The target was a bacterial antitoxin Xre/MbcA/ParS-like toxin-binding domain-containing protein.

Target sequence: MTALDLYAQPAALPASDAARIGRLLGLKEDKALDDVTLADQVSRGLNPTSAAALGQVIGMPSVLGKLIPEATLRRARTSRKPLSREMSERLYEVSRVVDAVSRTYHGDTAAIVRFLNRPHQLLGGRTPLAMAQSSSAGADAVINLVRRADAGFAV

Starting minibinder sequence: DEEYEMIMNNYREKYEYLVEYRAELRQALAEARANGASEEEIEDIEEDLEQVEELMEDTLEQRRKFLAKNQ

Co-folded model of the target and the binder:
């Protein structure tokens, strides 16, 4: 079962943001994961496997050279050291957006990838992925955009 | 079309990345064992290797499901 399969099964989808984001980042489920422990792990640095886990959803071309320089990721892999705080925070912010988009599209990989990579006028012509990796405010803008699109069809 | 090719390319790129990562971890494991590394260090490498192999299996599963949808 992949992380995206959970988003297609709303009864099985964890209600906790930290639990869902932890799964997207490939963090072990055998530990109680809440907002504080997730923040601590991000601050200390994520395992390089988290980049691969996120690449499962957004594609490795979207990770390599965009979220994390390829040489930096390779050095972290070979030394088996955590990613820097900065890169771990970048993965975390993108995973927040991926969680929101995946919930909206019920784990539909094609729809999620399409949304993340399509330039959007309300994002100043930037893609949701580029906005998410730029800052926490950028990630918030994308999350709000997704929420408005859902609510707009109700209005 | 462009979206189909992008998605298939994403599966291929992820899988190729993971194959390389698995090879690195297998080498690290062999070296740790040959050098008499602690049980804890060996278990840490084995856990990373298991996670990478799980991601490889997940990638193949996602690709299979995507191909089935596209008739």
């Amino acid at each position: 079962m992949t992380a995206l399969d959970l988003y297609a099964q709303p009864a099985a989808l964890p209600a906790s943001d930290a639990a869902r984001i932890g799964r997207l980042l490939g963090l072990k489920e055998d530990k109680a994961l809440d907002d504080v422990t997730l923040a601590d792990q991000v601050s200390r640095g994520l395992n390089p496997t988290s980049a691969a886990a996120l690449g499962q959803v957004i594609g490795m071309p979207s990770v390599l050279g965009k979220l994390i320089p390829e040489a930096t990721l390779r050095r972290a892999r070979t030394s088996r050291k955590p990613l820097s705080r900065e890169m771990s925070e970048r993965l975390y912010e993108v995973s927040r957006v991926v969680d929101a988009v995946s919930r909206t599209y019920h784990g539909d990989t094609a729809a999620i990838v399409r949304f993340l990579n399509r330039p959007h006028q309300l994002l100043g012509g930037r893609t949701p992925l580029a906005m998410a990796q730029s800052s926490s405010a950028g990630a918030d803008a994308v999350i709000n955009l997704v929420r408005r699109a859902d609510a707009g069809f109700a209005v | 079309d462009e979206e189909y090719e992008m998605i298939m390319n994403n599966y291929r790129e992820k899988y190729e990345y993971l194959v390389e990562y698995r090879a690195e971890l297998r080498q690290a494991l062999a070296e740790a064992r040959a050098n008499g590394a602690s049980e804890e260090e060996i278990e840490d490498i084995e856990e990373d290797l298991e996670q990478v192999e799980e991601l490889m299996e997940d990638t193949l599963e996602q690709r299979r499901k995507f191909l089935a949808k596209n008739q």

All structures and effects described here came from computational predictions, not from measurements.

## Mutant 1: position 21

Binder tyrosine 21, which lay against the target's Thr49 and Arg77, was mutated to asparagine. The predicted grip on the target loosened sharply, and the starting design was retained. The mutant could not be placed on the target with confidence. Asparagine was probably too small to replace the broad surface of the aromatic ring.

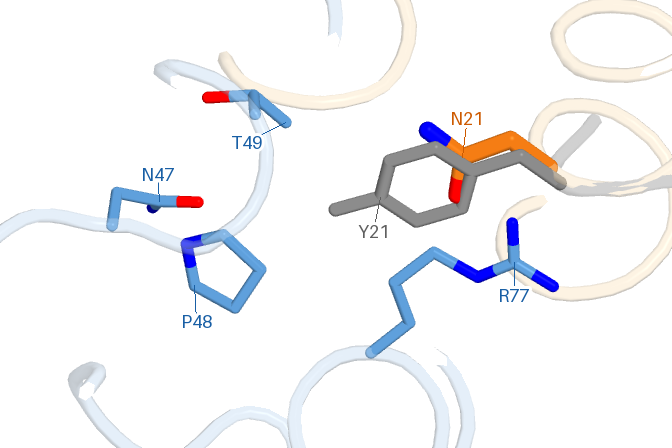
Tyrosine 21 to asparagine, with the old side chain gray, the new one orange, and target Asn47, Pro48, Thr49 and Arg77 blue. Each close-up shows one of several predicted models, with close polar atoms joined by dashes; some don't hold up in repeat predictions, and the text doesn't count them.

## Mutant 2: position 13

The binder's glutamate 13, resting on target Pro61, was changed to phenylalanine. This mutant was predicted to bind about as before and was not kept. The ring found no lasting contact, suggesting that added hydrophobic bulk offered little without a surface to settle on.

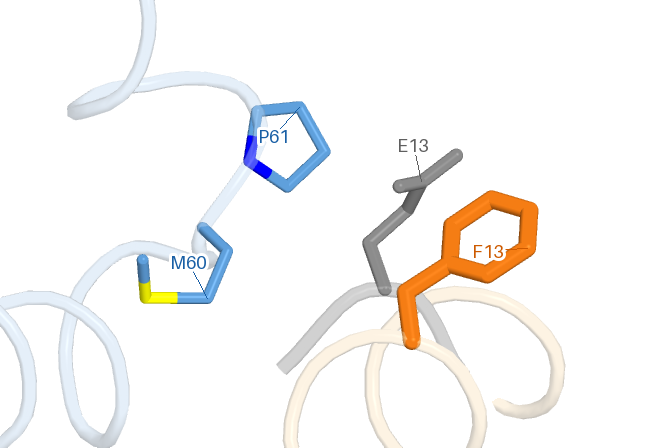
Glutamate 13 to phenylalanine, beside target Met60 and Pro61.

## Mutant 3: position 9

Binder asparagine 9, which only grazed target Pro61, was mutated to glycine. Predicted affinity held roughly steady, and the starting design stayed. Glycine made no stable contact, but there had apparently been little to lose.

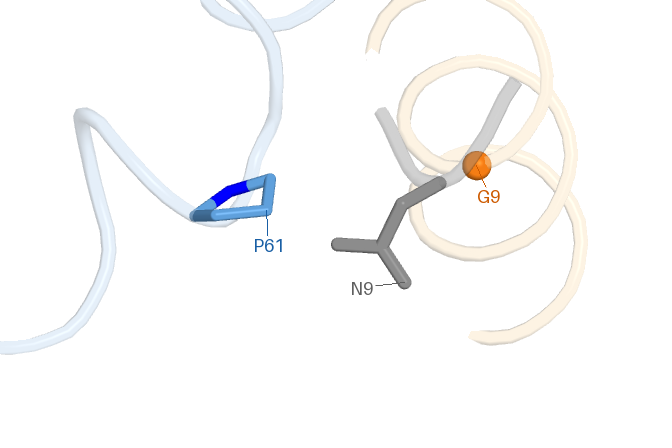
Asparagine 9 to glycine, near target Pro61.

## Mutant 4: position 24

Mutating binder glutamate 24 to lysine replaced a residue that formed salt bridges with target Arg74 and Arg77. Predicted binding was greatly reduced, and the mutation was dropped. No reliable bound arrangement emerged. The likely cause was charge reversal, which turned attraction to the arginines into repulsion.

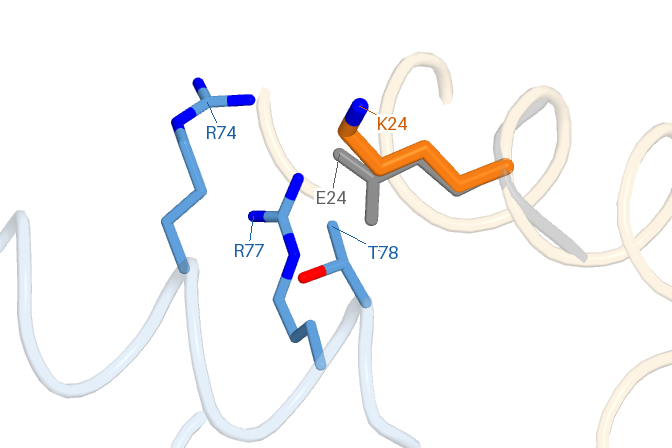
Glutamate 24 to lysine, overlaid on the earlier design's pose, with target Arg74, Arg77 and Thr78.

## Mutant 5: position 51

On the binder's second helix, glutamine 51 was mutated to leucine. The glutamine had leaned on target Thr49, hydrogen bonding to it and to the backbone of target Gly26. Relative to the starting design, the mutation raised predicted affinity, giving a new best design so far.

Leucine packed against the same residues without hydrogen bonds. Binder Glu47, Asp48 and Leu55 also gained contact with target Lys28, Thr49 and Gln56, respectively. Polar groups must shed water to pair up, so nonpolar packing may have been worth more than the lost bonds.

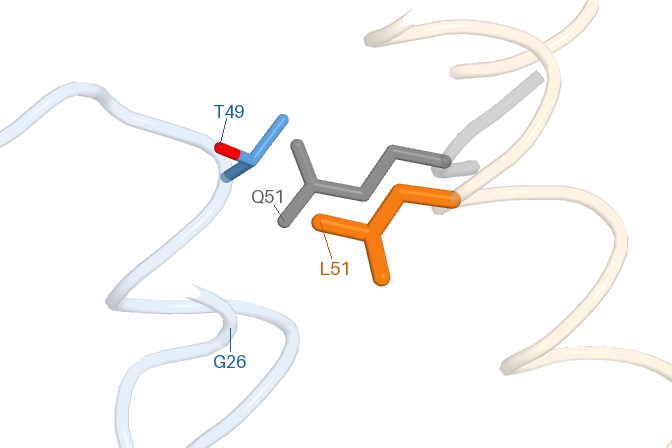
Glutamine 51 to leucine, with target Gly26 and Thr49.

## Mutant 6: position 10

Binder asparagine 10, then touching target Pro61, was changed to histidine. The modelled grip loosened, so asparagine stayed. Histidine hydrogen bonded to the backbone of target Gln56 and touched target Ile58. Although further contacts appeared elsewhere, binder Lys14 lost target Met60 and binder Tyr17 lost target Leu73. The larger ring may have displaced the first helix.

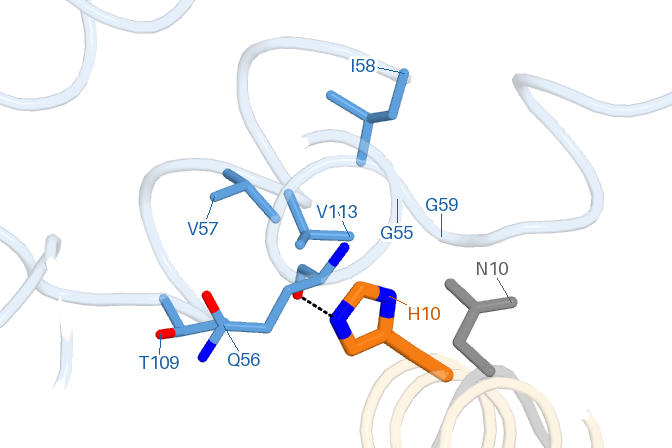
Asparagine 10 to histidine, with target residues including Gln56, Ile58 and Gly59.

## Mutant 7: positions 13 and 62

This mutant combined glutamate 13 to valine with glutamine 62 to methionine. Binder Glu13 had rested on target Pro61, while binder Gln62 only brushed target Leu4, Gln56 and Thr109. With both in place, the binder was predicted to bind more tightly, and both were carried forward.

Valine stayed on Pro61 and methionine settled against target Thr2 and Gln56, although binder Leu55 and Thr59 lost their contacts with Gln56. Better nonpolar packing was a plausible explanation, but neither mutation was tested alone.

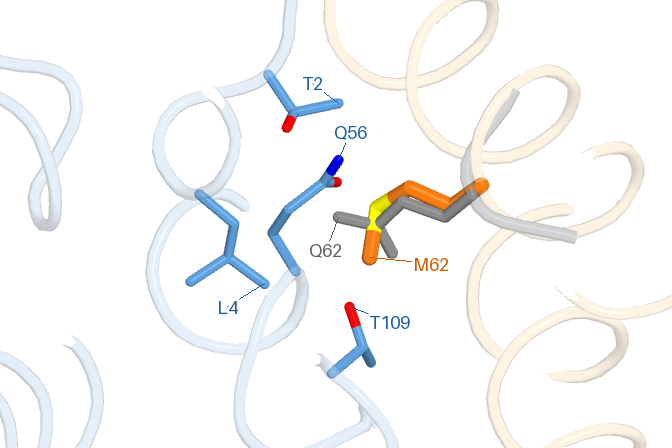
Glutamine 62 to methionine, with target Thr2, Leu4, Gln56 and Thr109.

## Mutant 8: positions 3 and 66

Binder glutamate 3 was mutated to leucine and phenylalanine 66 to leucine. The glutamate had formed a salt bridge with target Arg114, whereas the phenylalanine had no consistent partner. The mutant roughly kept its predicted affinity and was set aside. Leu3 lay across target Ala110, Val113 and Arg114, perhaps offsetting the lost bridge, and Leu66 remained unengaged.

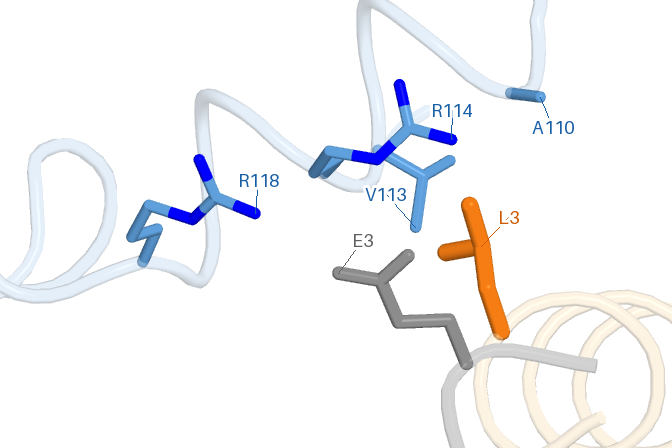
Glutamate 3 to leucine, with target Ala110, Val113, Arg114 and Arg118.

## Mutant 9: position 58

Binder aspartate 58, which sat against target Thr2, was changed to histidine. Computed binding fell steeply, and the mutant was discarded. Its position on the target was uncertain. The ring may have fitted poorly near the start of the target chain, or the negative charge may have mattered, but the modest original contact did not explain so large a loss.

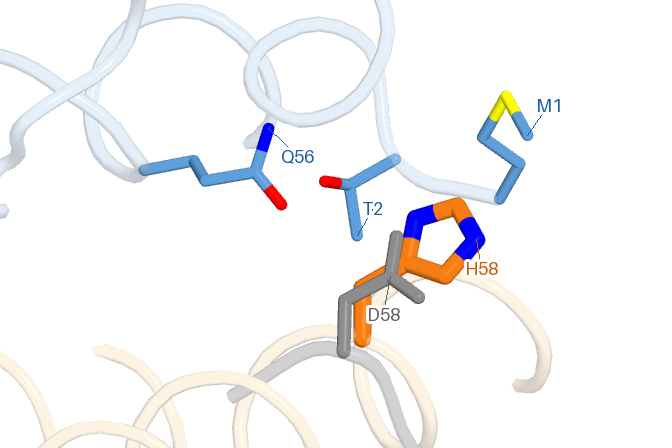
Aspartate 58 to histidine, with target Met1, Thr2 and Gln56.

## Mutant 10: positions 55 and 62

Binder leucine 55 was mutated to tyrosine and methionine 62 to serine. The leucine had covered target Ala52 and Ala53, and the methionine target Thr2 and Gln56. Against the best design so far, the pair left predicted affinity near baseline and was not adopted.

Tyrosine kept the alanine contacts and reached Gln56, while serine had no steady partner and binder Leu51 lost target Gly26. Gains and losses may have cancelled.

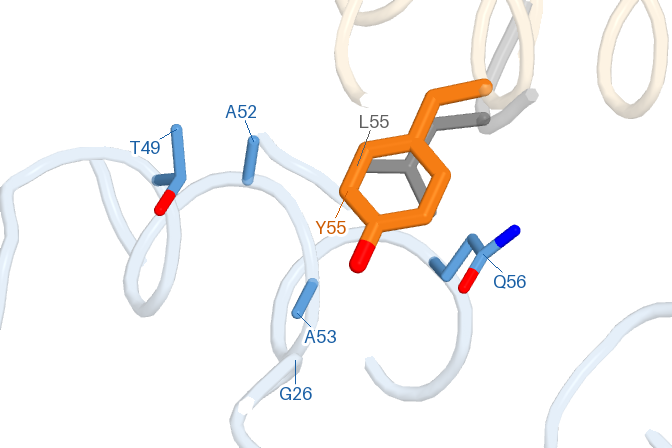
Leucine 55 to tyrosine, with target residues including Ala52, Ala53 and Gln56.

## Mutant 11: position 14

On the binder's first helix, lysine 14 was mutated to threonine. The lysine had lain along target Gly55, Gln56 and Met60. The predicted grip tightened greatly, and this became the best design so far.

Threonine still touched Gln56 and Met60 and added a hydrogen bond to the Met60 backbone. Binder Asn10 gained a hydrogen bond to the backbone of target Ile58 and contact with target Pro61, and binder Met6 reached target Asn117. Replacing a long, charged side chain with a short, polar one probably let this whole stretch of helix seat better.

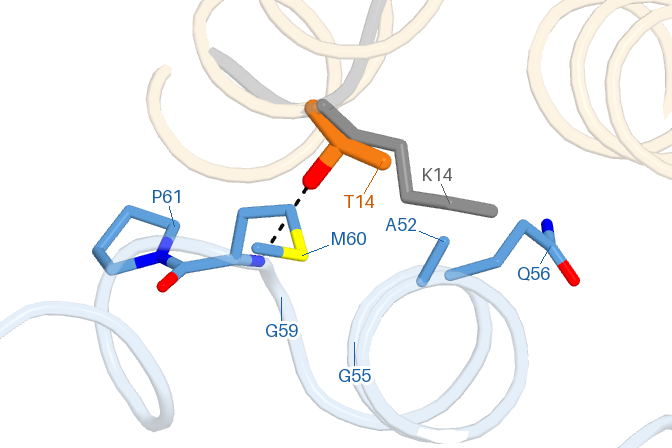
Lysine 14 to threonine, with target residues including Gly55, Gln56, Met60 and Pro61.

## Mutant 12: position 65

Binder lysine 65, salt-bridged to target Asp5, was changed to leucine. The resulting binder was expected to bind much as before, and lysine was retained. Leucine found no stable partner, and binder Thr14 lost contact with target Gln56. The bridge seemed to contribute little, as is common for ion pairs that compete with water.

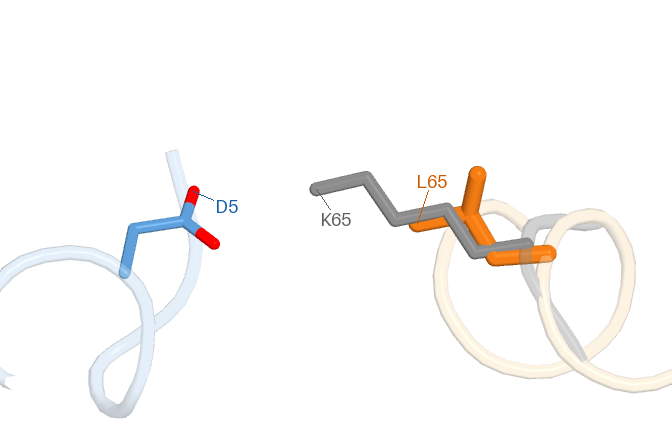
Lysine 65 to leucine, near target Asp5.

## Mutant 13: position 47

Binder glutamate 47, which lay against target Lys28 in a salt bridge, was mutated to glutamine. The mutant essentially kept its computed affinity and was not taken forward. Glutamine only skimmed Lys28. Because it preserved the shape while removing the charge, the result suggested that this charge was dispensable.

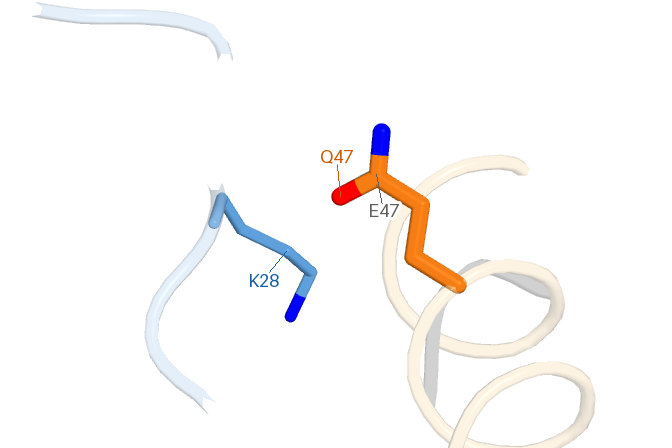
Glutamate 47 to glutamine, beside target Lys28.

## Mutant 14: position 44

Binder aspartate 44, which formed a salt bridge with target Arg80, was changed to serine. Predicted binding was about unchanged, so aspartate stayed. Serine hydrogen bonded to Arg80 instead. Either that bond was an adequate substitute or the position mattered little.

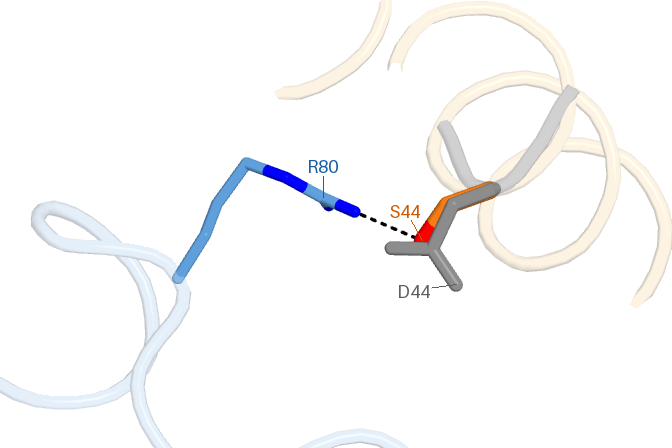
Aspartate 44 to serine, beside target Arg80.

## Mutant 15: positions 25 and 62

Binder leucine 25 was mutated to glutamate and methionine 62 to threonine. The leucine had scarcely reached target Arg80, while the methionine nestled against target Thr2, Leu4 and Gln56. Modelled affinity stayed about level with the best design so far, and neither mutation was kept.

Glu25 formed a salt bridge with Arg80, and Thr62 touched target Thr109. Target Gln56 gained binder Asp58 as a partner but lost binder Thr14 and Thr59, and binder Asp48 lost its hydrogen bond to target Asn47. The interface appeared to exchange contacts of similar worth.

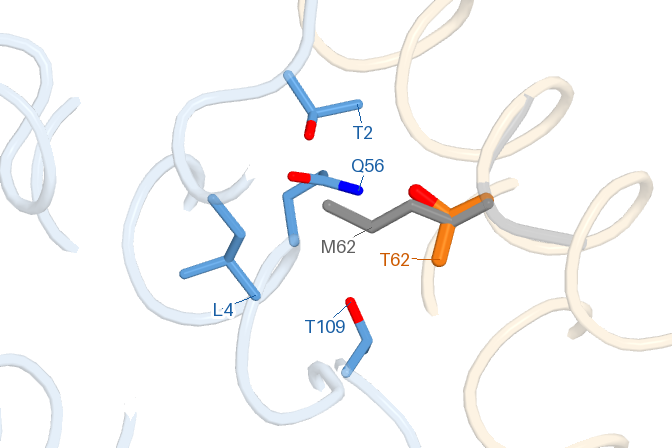
Methionine 62 to threonine, with target Thr2, Leu4, Gln56 and Thr109.

## Mutant 16: position 44

Binder aspartate 44, still paired with target Arg80, was now mutated to glycine. The predicted grip neither tightened nor loosened appreciably, and the mutation was left behind. Glycine held no contact with the target, which suggested that the earlier serine had not needed its hydrogen bond either.

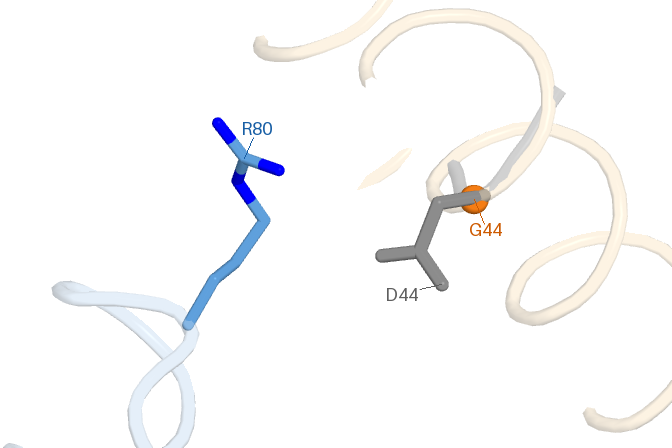
Aspartate 44 to glycine, near target Arg80.

## Mutant 17: positions 55 and 61

Binder leucine 55 was changed to arginine and glutamate 61 to arginine. The leucine had packed against target Ala52, Ala53 and Gln56, and the glutamate against target Thr2. With both mutations, the binder was predicted to bind more loosely, and they were dropped.

Arg55 touched Ala53 and Gln56, with a backbone hydrogen bond to the latter, but lost Ala52. Arg61 only grazed target Met1, Thr2 and Asp5, and binder Met62 traded target Leu4 for Thr109. Placing a charge over nonpolar alanines may have been costly, though either mutation could have been responsible.

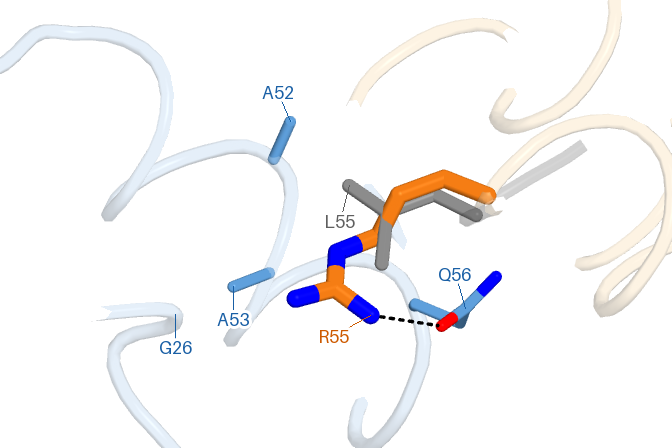
Leucine 55 to arginine, with target Gly26, Ala52, Ala53 and Gln56.

## Mutant 18: position 47

Binder glutamate 47, salt-bridged to target Lys28, was mutated to methionine. The mutant retained about the same predicted affinity and was not adopted. Methionine lay against Lys28 without a charge interaction, again implying that the bridge was optional.

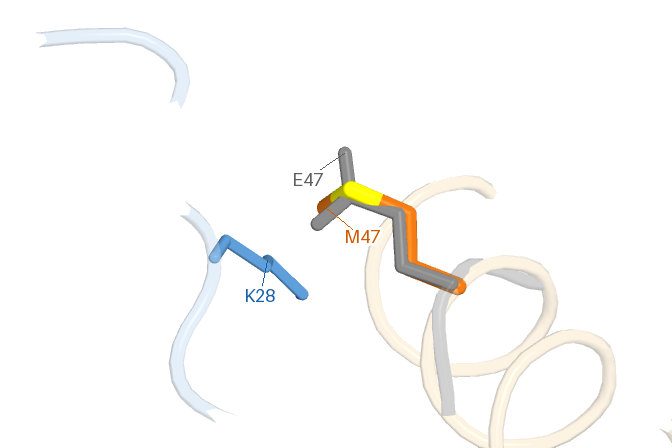
Glutamate 47 to methionine, beside target Lys28.

## What the predictions favored

The best design overall was mutant 11, which carried glutamine 51 to leucine, glutamate 13 to valine, glutamine 62 to methionine and lysine 14 to threonine. Its interface was modelled with confidence, and its predicted binding was far better than that of the starting design.

Final sequence: DEEYEMIMNNYRVTYEYLVEYRAELRQALAEARANGASEEEIEDIEEDLELVEELMEDTLEMRRKFLAKNQ

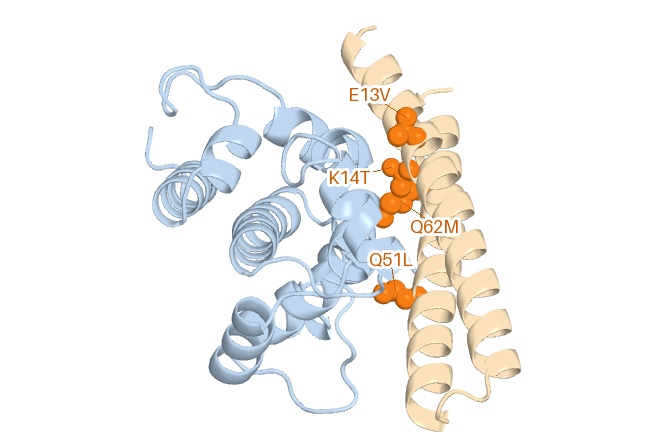
The final complex, with the target pale blue, the binder pale orange and the mutated side chains as orange spheres.

On the binder's first helix, the predictions favored compact polar residues, Asn10 and Thr14, that hydrogen bonded to the target backbone at Ile58 and Met60. They also favored an aromatic residue at position 21 against target Thr49 and Arg77, and an acidic one at 24 facing Arg77. Binder Tyr17 and Glu20 contacted the same arginine-rich region but were never mutated.

On the second helix, they favored leucine at 51 against target Gly26 and Thr49, aspartate at 58 beside target Thr2, and probably an uncharged, hydrophobic residue at 55 over target Ala52 and Ala53. Binder Val13 and Met62 helped as a pair, although Met62 could be replaced alongside other mutations. The salt bridges from binder positions 44, 47 and 65 were individually dispensable.

The changes to avoid, according to the predictions, were histidine at binder position 10 or 58, lysine at 14 or 24, a small amide in place of Tyr21, and arginines together at 55 and 61.